Biochemist: The target is a bacterial tRNA-binding protein, with this sequence: MDQTQPPDPIAIDDFLKLDVRVGTIVEAAPIPQARRPAYRLVIDLGPALGLKKSSAQVTVRYTPETLVGRQVLCVVNLPPRQVGPVRSEVLTLGVPDGDGAVVLIAPERAVPNGGRLY

The starting binder is an antibody Fv, numbered sequentially along each chain: VH: QVQLVQSGAEVKKPGASVKVSCKASGYTFTDHDINWVRQAPGQGLEWMGWINLKTGFTDYAQKVQGRVTMTADTSTSTAYMDLRSLRSDDTAVYYCARLYLNANQDKIDVWGQGTTVTVSS VL: DIVMTQTPLSLSVTPGQPASISCKSSQSLYLGTGKTYFYWYLQKPGQPPQLLIYEISKRYSGVPDRFSGSGSGTDFTLKISRVEAEDVGIYYCMQSSQTSDTFGQGTKVEIK

Folding the sequences together gives this model.
């Protein structure tokens, strides 16, 4: 449970700097070299962005088998990060559940890959 | 009661090796990881590396890369840190510490009592 | 490696008064994983370090609520609302955001 103070307001232009897209997970596998348990995901972000890799710490509620085929939201405009042998190109988004485990964020219904969050 | 109990003090000459043990009790050994941290006399804390107890994967601080090996014996719930080619500036107290991992918490929470290693000519 | 810089390095406090320790990282500690792996430890004389705060602001079990952590990005703060005699020791910040953990150089807190 996060107990920090509420953040100060931002401008709408700050929100617009963030580029979040819908993608579908097409591959998932453990990253045994990761300091914290994580999966390497390959995510189809539509025809403009193509396939991107993501390191995601979603091993508590998900398996590779349950991940493949899911739609997720990804931040696509961050610098890549190296996690062991994996170059993480996009940030896969989630929220904590009541036990603090990561639950993925997805569109309520299936939508085309590459759609931008607004 | 979660405990990490370390082996006793060691006095070594430069060029020798030392192997410090860290026996865990009070929890499922392979559910969490082990870090190694050292503290030279009168100095701050210096991380040396960690070992993943499920996979055996290790990663080491650059200053000790090539001289250190971290291992574990799951049948005895014991982690080991082997430091080779000892130098006088390796004189320190060496701690093992548990990296507790679960859905809510990710923290280095339990520390061993420390093992003093003295390297002198 | 990420350099952690603590200020002040030494702090002498009248009992019952507040204390504040700053820790700055050489680069942002955000990983985008929903957690920031930033910690505060207290090392009392002759003892191993003990955990006070994890994930910036979460108090470890048994830590009194006079200890609070805050911060984001590169700037972090530990506050002790009323310093007691048992709070004497060296406080270390630590980050675990990348492959190497690094500690600040420590802040010695003593009662005057």
């Amino acid at each position: 449970m996060d107990q920090t103070q509420p953040p100060d307001p931002i401008a709408i232009d700050d929100f617009l700097k963030l580029d979040v897209r819908v993608g579908t997970i097409v591959e998932a596998a453990p990253i045994p070299q990761a300091r914290r348990p994580a999966y390497r995901l390959v995510i189809d972000l539509g025809p403009a962005l193509g396939l991107k890799k993501s390191s995601a710490q979603v091993t508590v509620r998900y398996t590779p088998e349950t991940l493949v085929g899911r739609q997720v939201l990804c931040v696509v405009n961050l610098p890549p990060r190296q996690v062991g042998p994996v170059r993480s190109e996009v940030l896969t988004l989630g929220v904590p559940d009541g036990d603090g485990a990561v639950v993925l964020i997805a569109p309520e219904r299936a939508v085309p890959n590459g759609g931008r969050l607004y | 009661q979660v405990q990490l109990v370390q082996s006793g003090a060691e006095v070594k000459k430069p060029g020798a090796s030392v192997k410090v043990s860290c026996k865990a009790s009070g929890y499922t050994f392979t559910d969490h990881d082990i870090n190694w941290v050292r503290q030279a006399p009168g100095q701050g804390l210096e991380w040396m590396g960690w070992i993943n107890l499920k996979t055996g994967f290790t990663d080491y601080a650059q200053k000790v890369q090539g001289r250190v090996t971290m291992t574990a014996d799951t049948s005895t719930s014991t982690a080991y840190m082997d430091l080779r080619s000892l130098r006088s500036d390796d004189t320190a107290v060496y701690y093992c510490a548990r990296l507790y991992l679960n859905a809510n918490q990710d923290k280095i929470d339990v520390w061993g009592q420390g093992t003093t290693v003295t390297v002198s000519s | 490696d990420i350099v952690m810089t603590q200020t002040p390095l030494s702090l002498s406090v009248t009992p019952g008064q507040p204390a504040s320790i700053s820790c700055k990282s050489s680069q942002s500690l955000y990983l985008g994983t929903g957690k920031t792996y930033f910690y505060w430890y207290l090392q009392k004389p002759g003892q191993p370090p003990q955990l006070l705060i994890y994930e910036i602001s979460k108090r470890y079990s048994g830590v009194p609520d006079r200890f609070s952590g805050s911060g984001s990005g590169t700037d972090f703060t530990l506050k002790i609302s009323r310093v007691e005699a048992e709070d004497v020791g060296i406080y270390y910040c630590m980050q675990s955001s990348q492959t190497s953990d690094t500690f600040g150089q420590g802040t010695k807190v003593e009662i005057k």

Where does it sit?

Structural biologist: Over a loop bearing target R35 and R36. R35 meets heavy-chain N35 and W50 and light-chain D101, while R36 meets heavy-chain D106 and light-chain Y37 and S96. All structures and binding outcomes here are computed, not measured.

Biochemist: Is the variant with light-chain L31S and G32V a weaker or stronger partner?

Structural biologist: Weaker, the prediction says. Light-chain L31 originally rests against target R81, and G32 grazes target L91. Serine may offer too little surface, or valine may strain the loop, but the variant has no reliable pose to check.

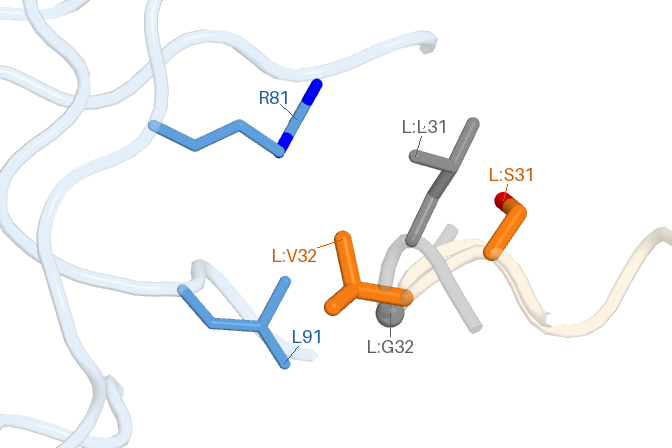
Light-chain L31S and G32V near target R81 and L91, with old side chains gray, new ones orange and target residues blue. Each close-up shows one of several predicted models, with close polar atoms joined by dashes; the description keeps to bonds found in a majority of the models.

Biochemist: Any binding penalty from light-chain Y37F and Q98R?

Structural biologist: Yes, a large predicted penalty. Light-chain Y37 lies against target R36 and hydrogen-bonds to target Q57, and phenylalanine lacks its hydroxyl. Q98R adds positive charge where the glutamine skims target R35. Either could hurt, though the new contacts are uncertain.

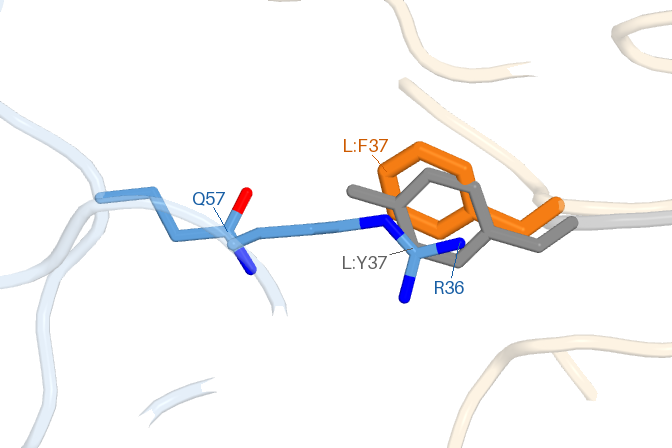
Light-chain Y37F with target R36 and Q57.

Biochemist: If we introduce heavy-chain D106K and light-chain S57G, should the binder improve?

Structural biologist: No, expect no meaningful change, so the start remains the incumbent. The salt bridge to target R36 goes, and in a different pose the lysine hydrogen-bonds to the backbone of target R35, despite their like charges. Light-chain position 57 makes no lasting contact either way.

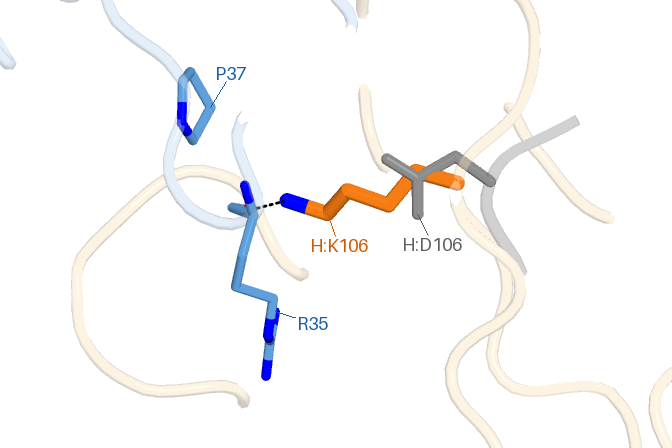
Heavy-chain D106K near target R35 and P37, with the old binder laid onto the new pose.

Biochemist: Do heavy-chain A103E and N104T make a weaker or stronger partner?

Structural biologist: Neither, as modelled. The alanine's packing on target V60 and the asparagine's backbone hydrogen bond to target D99 give way to glancing contacts as the pose shifts. The contacts don't explain why this is tolerated.

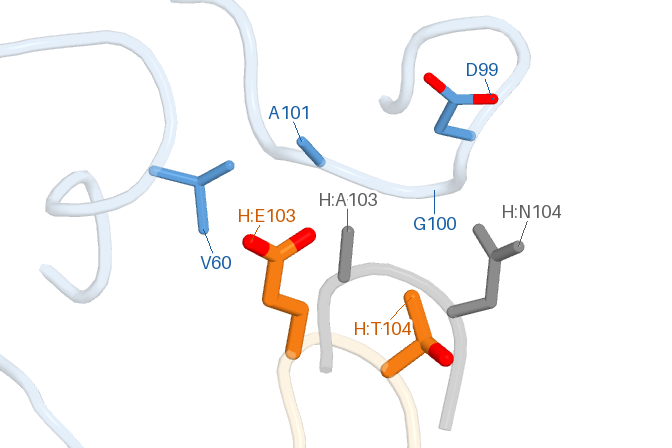
Heavy-chain A103E and N104T with target V60, D99, G100 and A101.

Biochemist: Any penalty from heavy-chain F57V and light-chain T33K?

Structural biologist: Yes, one is predicted. The phenylalanine sits against target Q33 and the threonine against target Q57. Losing the ring or adding a positive charge near this arginine-rich site could be responsible, but no dependable pose emerges.

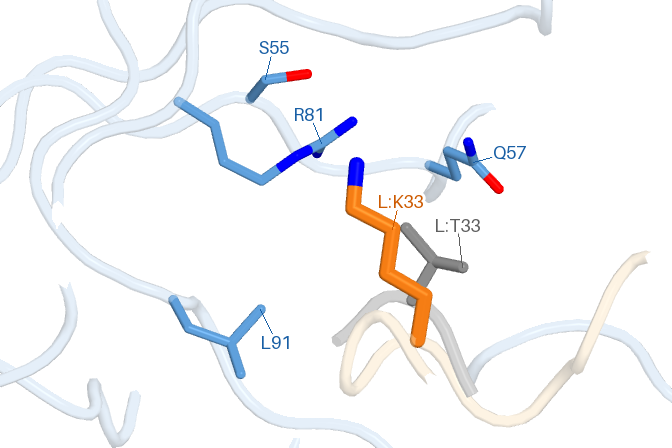
Light-chain T33K among target S55, Q57, R81 and L91.

Biochemist: Should we expect improvement from heavy-chain F57Y and A103P with light-chain L31F?

Structural biologist: Yes, improvement is expected, and this becomes the incumbent. The tyrosine, proline and phenylalanine keep the packing on target Q33, V60 and R81, respectively, and the phenylalanine's backbone now hydrogen-bonds to R81. Light-chain Y39 gains a hydrogen bond to target R36, and the light-chain S97 backbone bonds to target R35 and R36. Proline may stiffen its loop while the rings seat the binder better, but their contributions can't be separated.

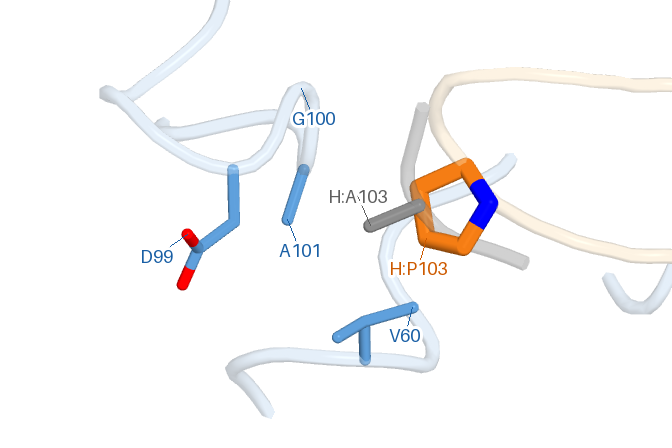
Heavy-chain A103P with target V60, D99, G100 and A101.

Biochemist: From there, is a variant with heavy-chain N104R and light-chain F31W and D101Q weaker or stronger?

Structural biologist: Weaker, by prediction. D101Q removes a salt bridge to target R35, which also loses its hydrogen bond with heavy-chain N35, though it gains a bridge to heavy-chain D59. The tryptophan keeps the packing on target R81 without the hydrogen bond, and the new arginine bonds to the backbone of target G98 instead of D99. Disturbing R35's partners is a plausible cause.

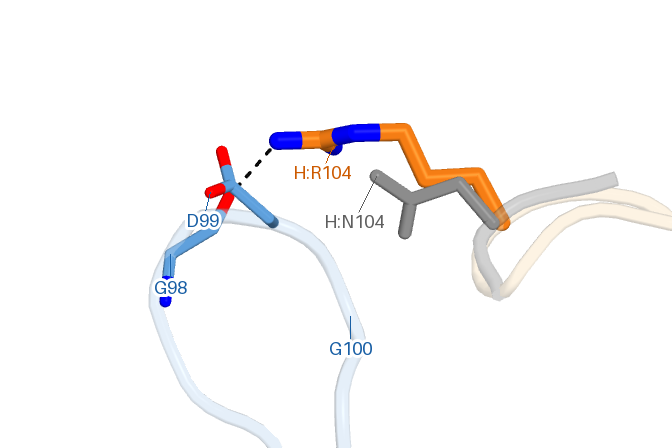
Heavy-chain N104R beside target G98, D99 and G100.

Biochemist: Is there a cost to heavy-chain Y57F and D106E with light-chain G34L?

Structural biologist: Yes, a computed one. Phenylalanine still meets target Q33, glutamate preserves the bridge to target R36, and leucine only brushes target P96. Elsewhere, light-chain Y39 loses its bond to target R36 while light-chain Y30 picks up target R81 and L91. These trades don't clearly explain the decline.

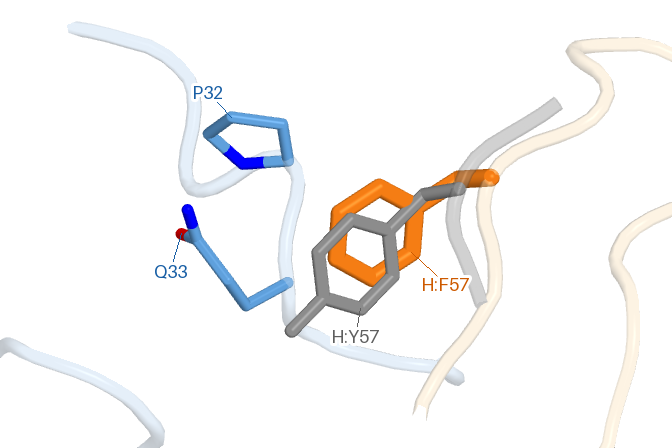
Heavy-chain Y57F with target P32 and Q33.

Biochemist: Would heavy-chain D106A and light-chain F31L improve the binder?

Structural biologist: No, expect a decline. Alanine touches target R36 but cannot pair with its charge, and leucine touches target R81 without the backbone hydrogen bond. Light-chain Y39 and S97 also lose their bonds to the target's arginine loop, suggesting that packing alone doesn't sustain this polar network.

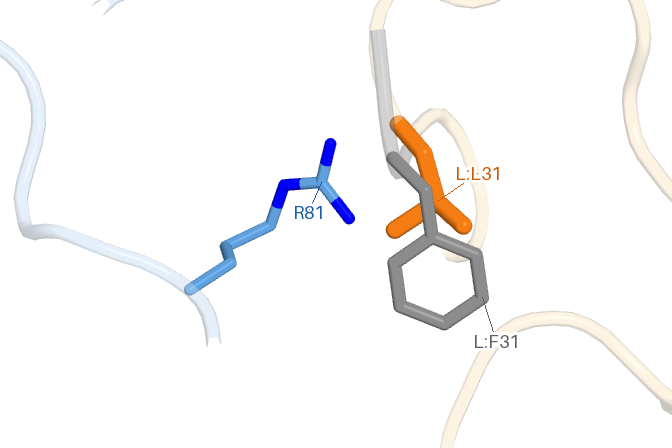
Light-chain F31L beside target R81.

Biochemist: Weaker or stronger with light-chain G32W, S96D and D101Y?

Structural biologist: Predicted to be much weaker, with no trustworthy pose. In the incumbent, the serine hydrogen-bonds to target R36, the aspartate pairs with target R35, and the glycine just reaches target L91. Tyrosine cannot form that salt bridge, and tryptophan may not fit. A new acid near R36 evidently doesn't rescue the combination.

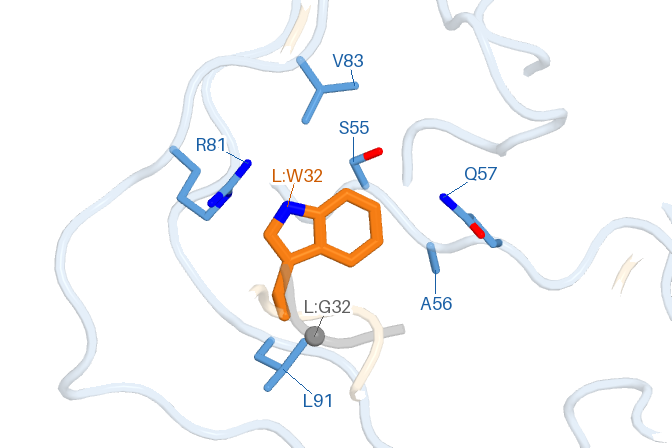
Light-chain G32W among target Q57, R81, V83 and L91.

Biochemist: Any penalty from heavy-chain Y57W with light-chain S96W and D101Y?

Structural biologist: Yes, a severe one is expected. The ring against target Q33 grows, and bulky aromatics replace small polar partners of target R36 and R35. Crowding and lost charge pairing seem likely, although the pose is unresolved. Both variants containing light-chain D101Y fare badly, but both also alter light-chain S96.

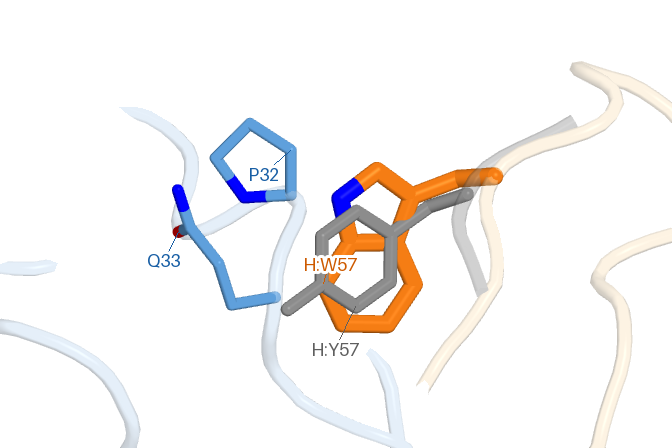
Heavy-chain Y57W near target P32 and Q33, with the variant laid onto the earlier design's pose.

Biochemist: If we introduce heavy-chain W50D and D106Q with light-chain T99N, should we expect improvement?

Structural biologist: No, expect it to do worse. W50D swaps packing on target R35 for a salt bridge, D106Q reduces the bridge with target R36 to a hydrogen bond, and light-chain position 99 stays peripheral. Heavy-chain N35 loses its bond to target R35, and light-chain F31 its packing on target R81. An aromatic face may serve R35's flat guanidinium group better than another acid does.

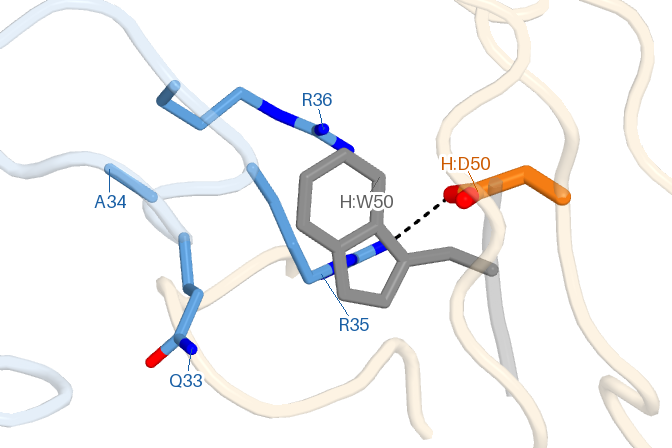
Heavy-chain W50D with target Q33, A34, R35 and R36.

Biochemist: Is the heavy-chain D33N and N104K variant a weaker or stronger partner?

Structural biologist: Stronger in the prediction, making it the incumbent. Where the aspartate hardly reaches target R35, asparagine hydrogen-bonds to its backbone, perhaps because an amide can donate as well as accept. Lysine lies along target D99 and moves the backbone hydrogen bond to target G98. Heavy-chain L99 and L101 also close onto target R36. Heavy-chain N104R makes similar contacts in a losing variant, so the lysine's contacts alone don't establish the cause.

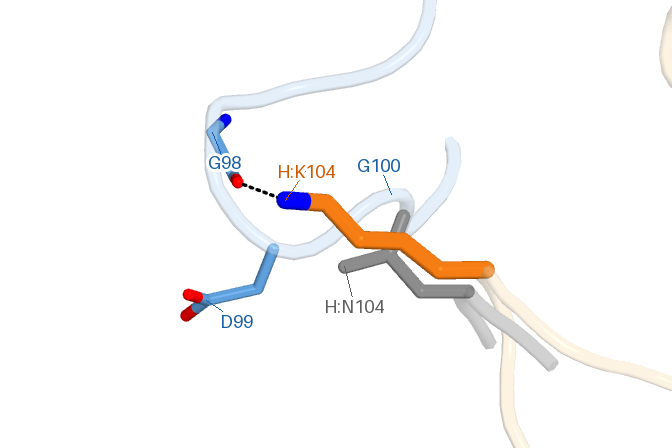
Heavy-chain N104K beside target G98, D99 and G100.

Biochemist: Any binding penalty from heavy-chain L101V and light-chain T99S?

Structural biologist: None; it's a predicted bonus, and both mutations are kept. Valine retains the packing on target R36, while serine gives up threonine's faint contacts. Neighbouring light-chain Q98 now lies against target R35 and hydrogen-bonds to the backbone of target Q33, although some backbone bonds and heavy-chain L99's packing disappear. The smaller side chains may let the loops settle differently.

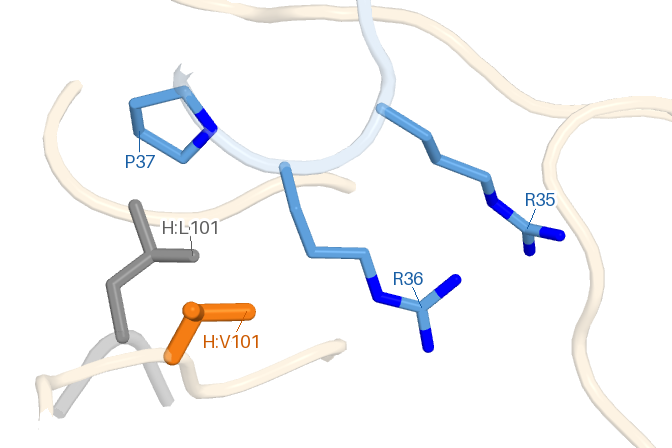
Heavy-chain L101V with target R35, R36 and P37.

Biochemist: Which design comes out best overall?

Structural biologist: That one, predicted to be far better than the start. It carries heavy-chain D33N, F57Y, L101V, A103P and N104K, plus light-chain L31F and T99S. Its sequence is: VH: QVQLVQSGAEVKKPGASVKVSCKASGYTFTDHNINWVRQAPGQGLEWMGWINLKTGYTDYAQKVQGRVTMTADTSTSTAYMDLRSLRSDDTAVYYCARLYVNPKQDKIDVWGQGTTVTVSS VL: DIVMTQTPLSLSVTPGQPASISCKSSQSLYFGTGKTYFYWYLQKPGQPPQLLIYEISKRYSGVPDRFSGSGSGTDFTLKISRVEAEDVGIYYCMQSSQSSDTFGQGTKVEIK

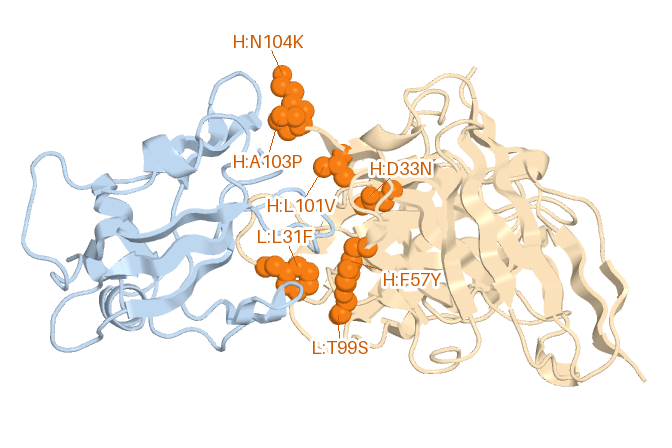
The whole final complex, with the target pale blue, the binder pale orange and side chains that differ from the start as orange spheres.

Biochemist: So what does this target want from a binder?

Structural biologist: The predictions favor surrounding its loop arginines with acids, small polar groups and packing surfaces. Target R35 takes an acid at light-chain 101, an aromatic at heavy-chain 50, and amides at heavy-chain 33 and 35 and light-chain 98. Target R36 takes tyrosine at light-chain 37, a compact hydrophobe at heavy-chain 101 and, in this pose, aspartate at heavy-chain 106. Light-chain S96 hydrogen-bonds to both arginines.

Around that core, they favor rings at heavy-chain 57 and light-chain 31 against target Q33 and R81, proline at heavy-chain 103 against target V60, and lysine at heavy-chain 104 beside target D99. They disfavor variants that put bulk at light-chain 32, 96 or 101, remove the light-chain Y37 hydroxyl, or strip away interface rings. Because every variant combines mutations, each single-position preference remains an inference.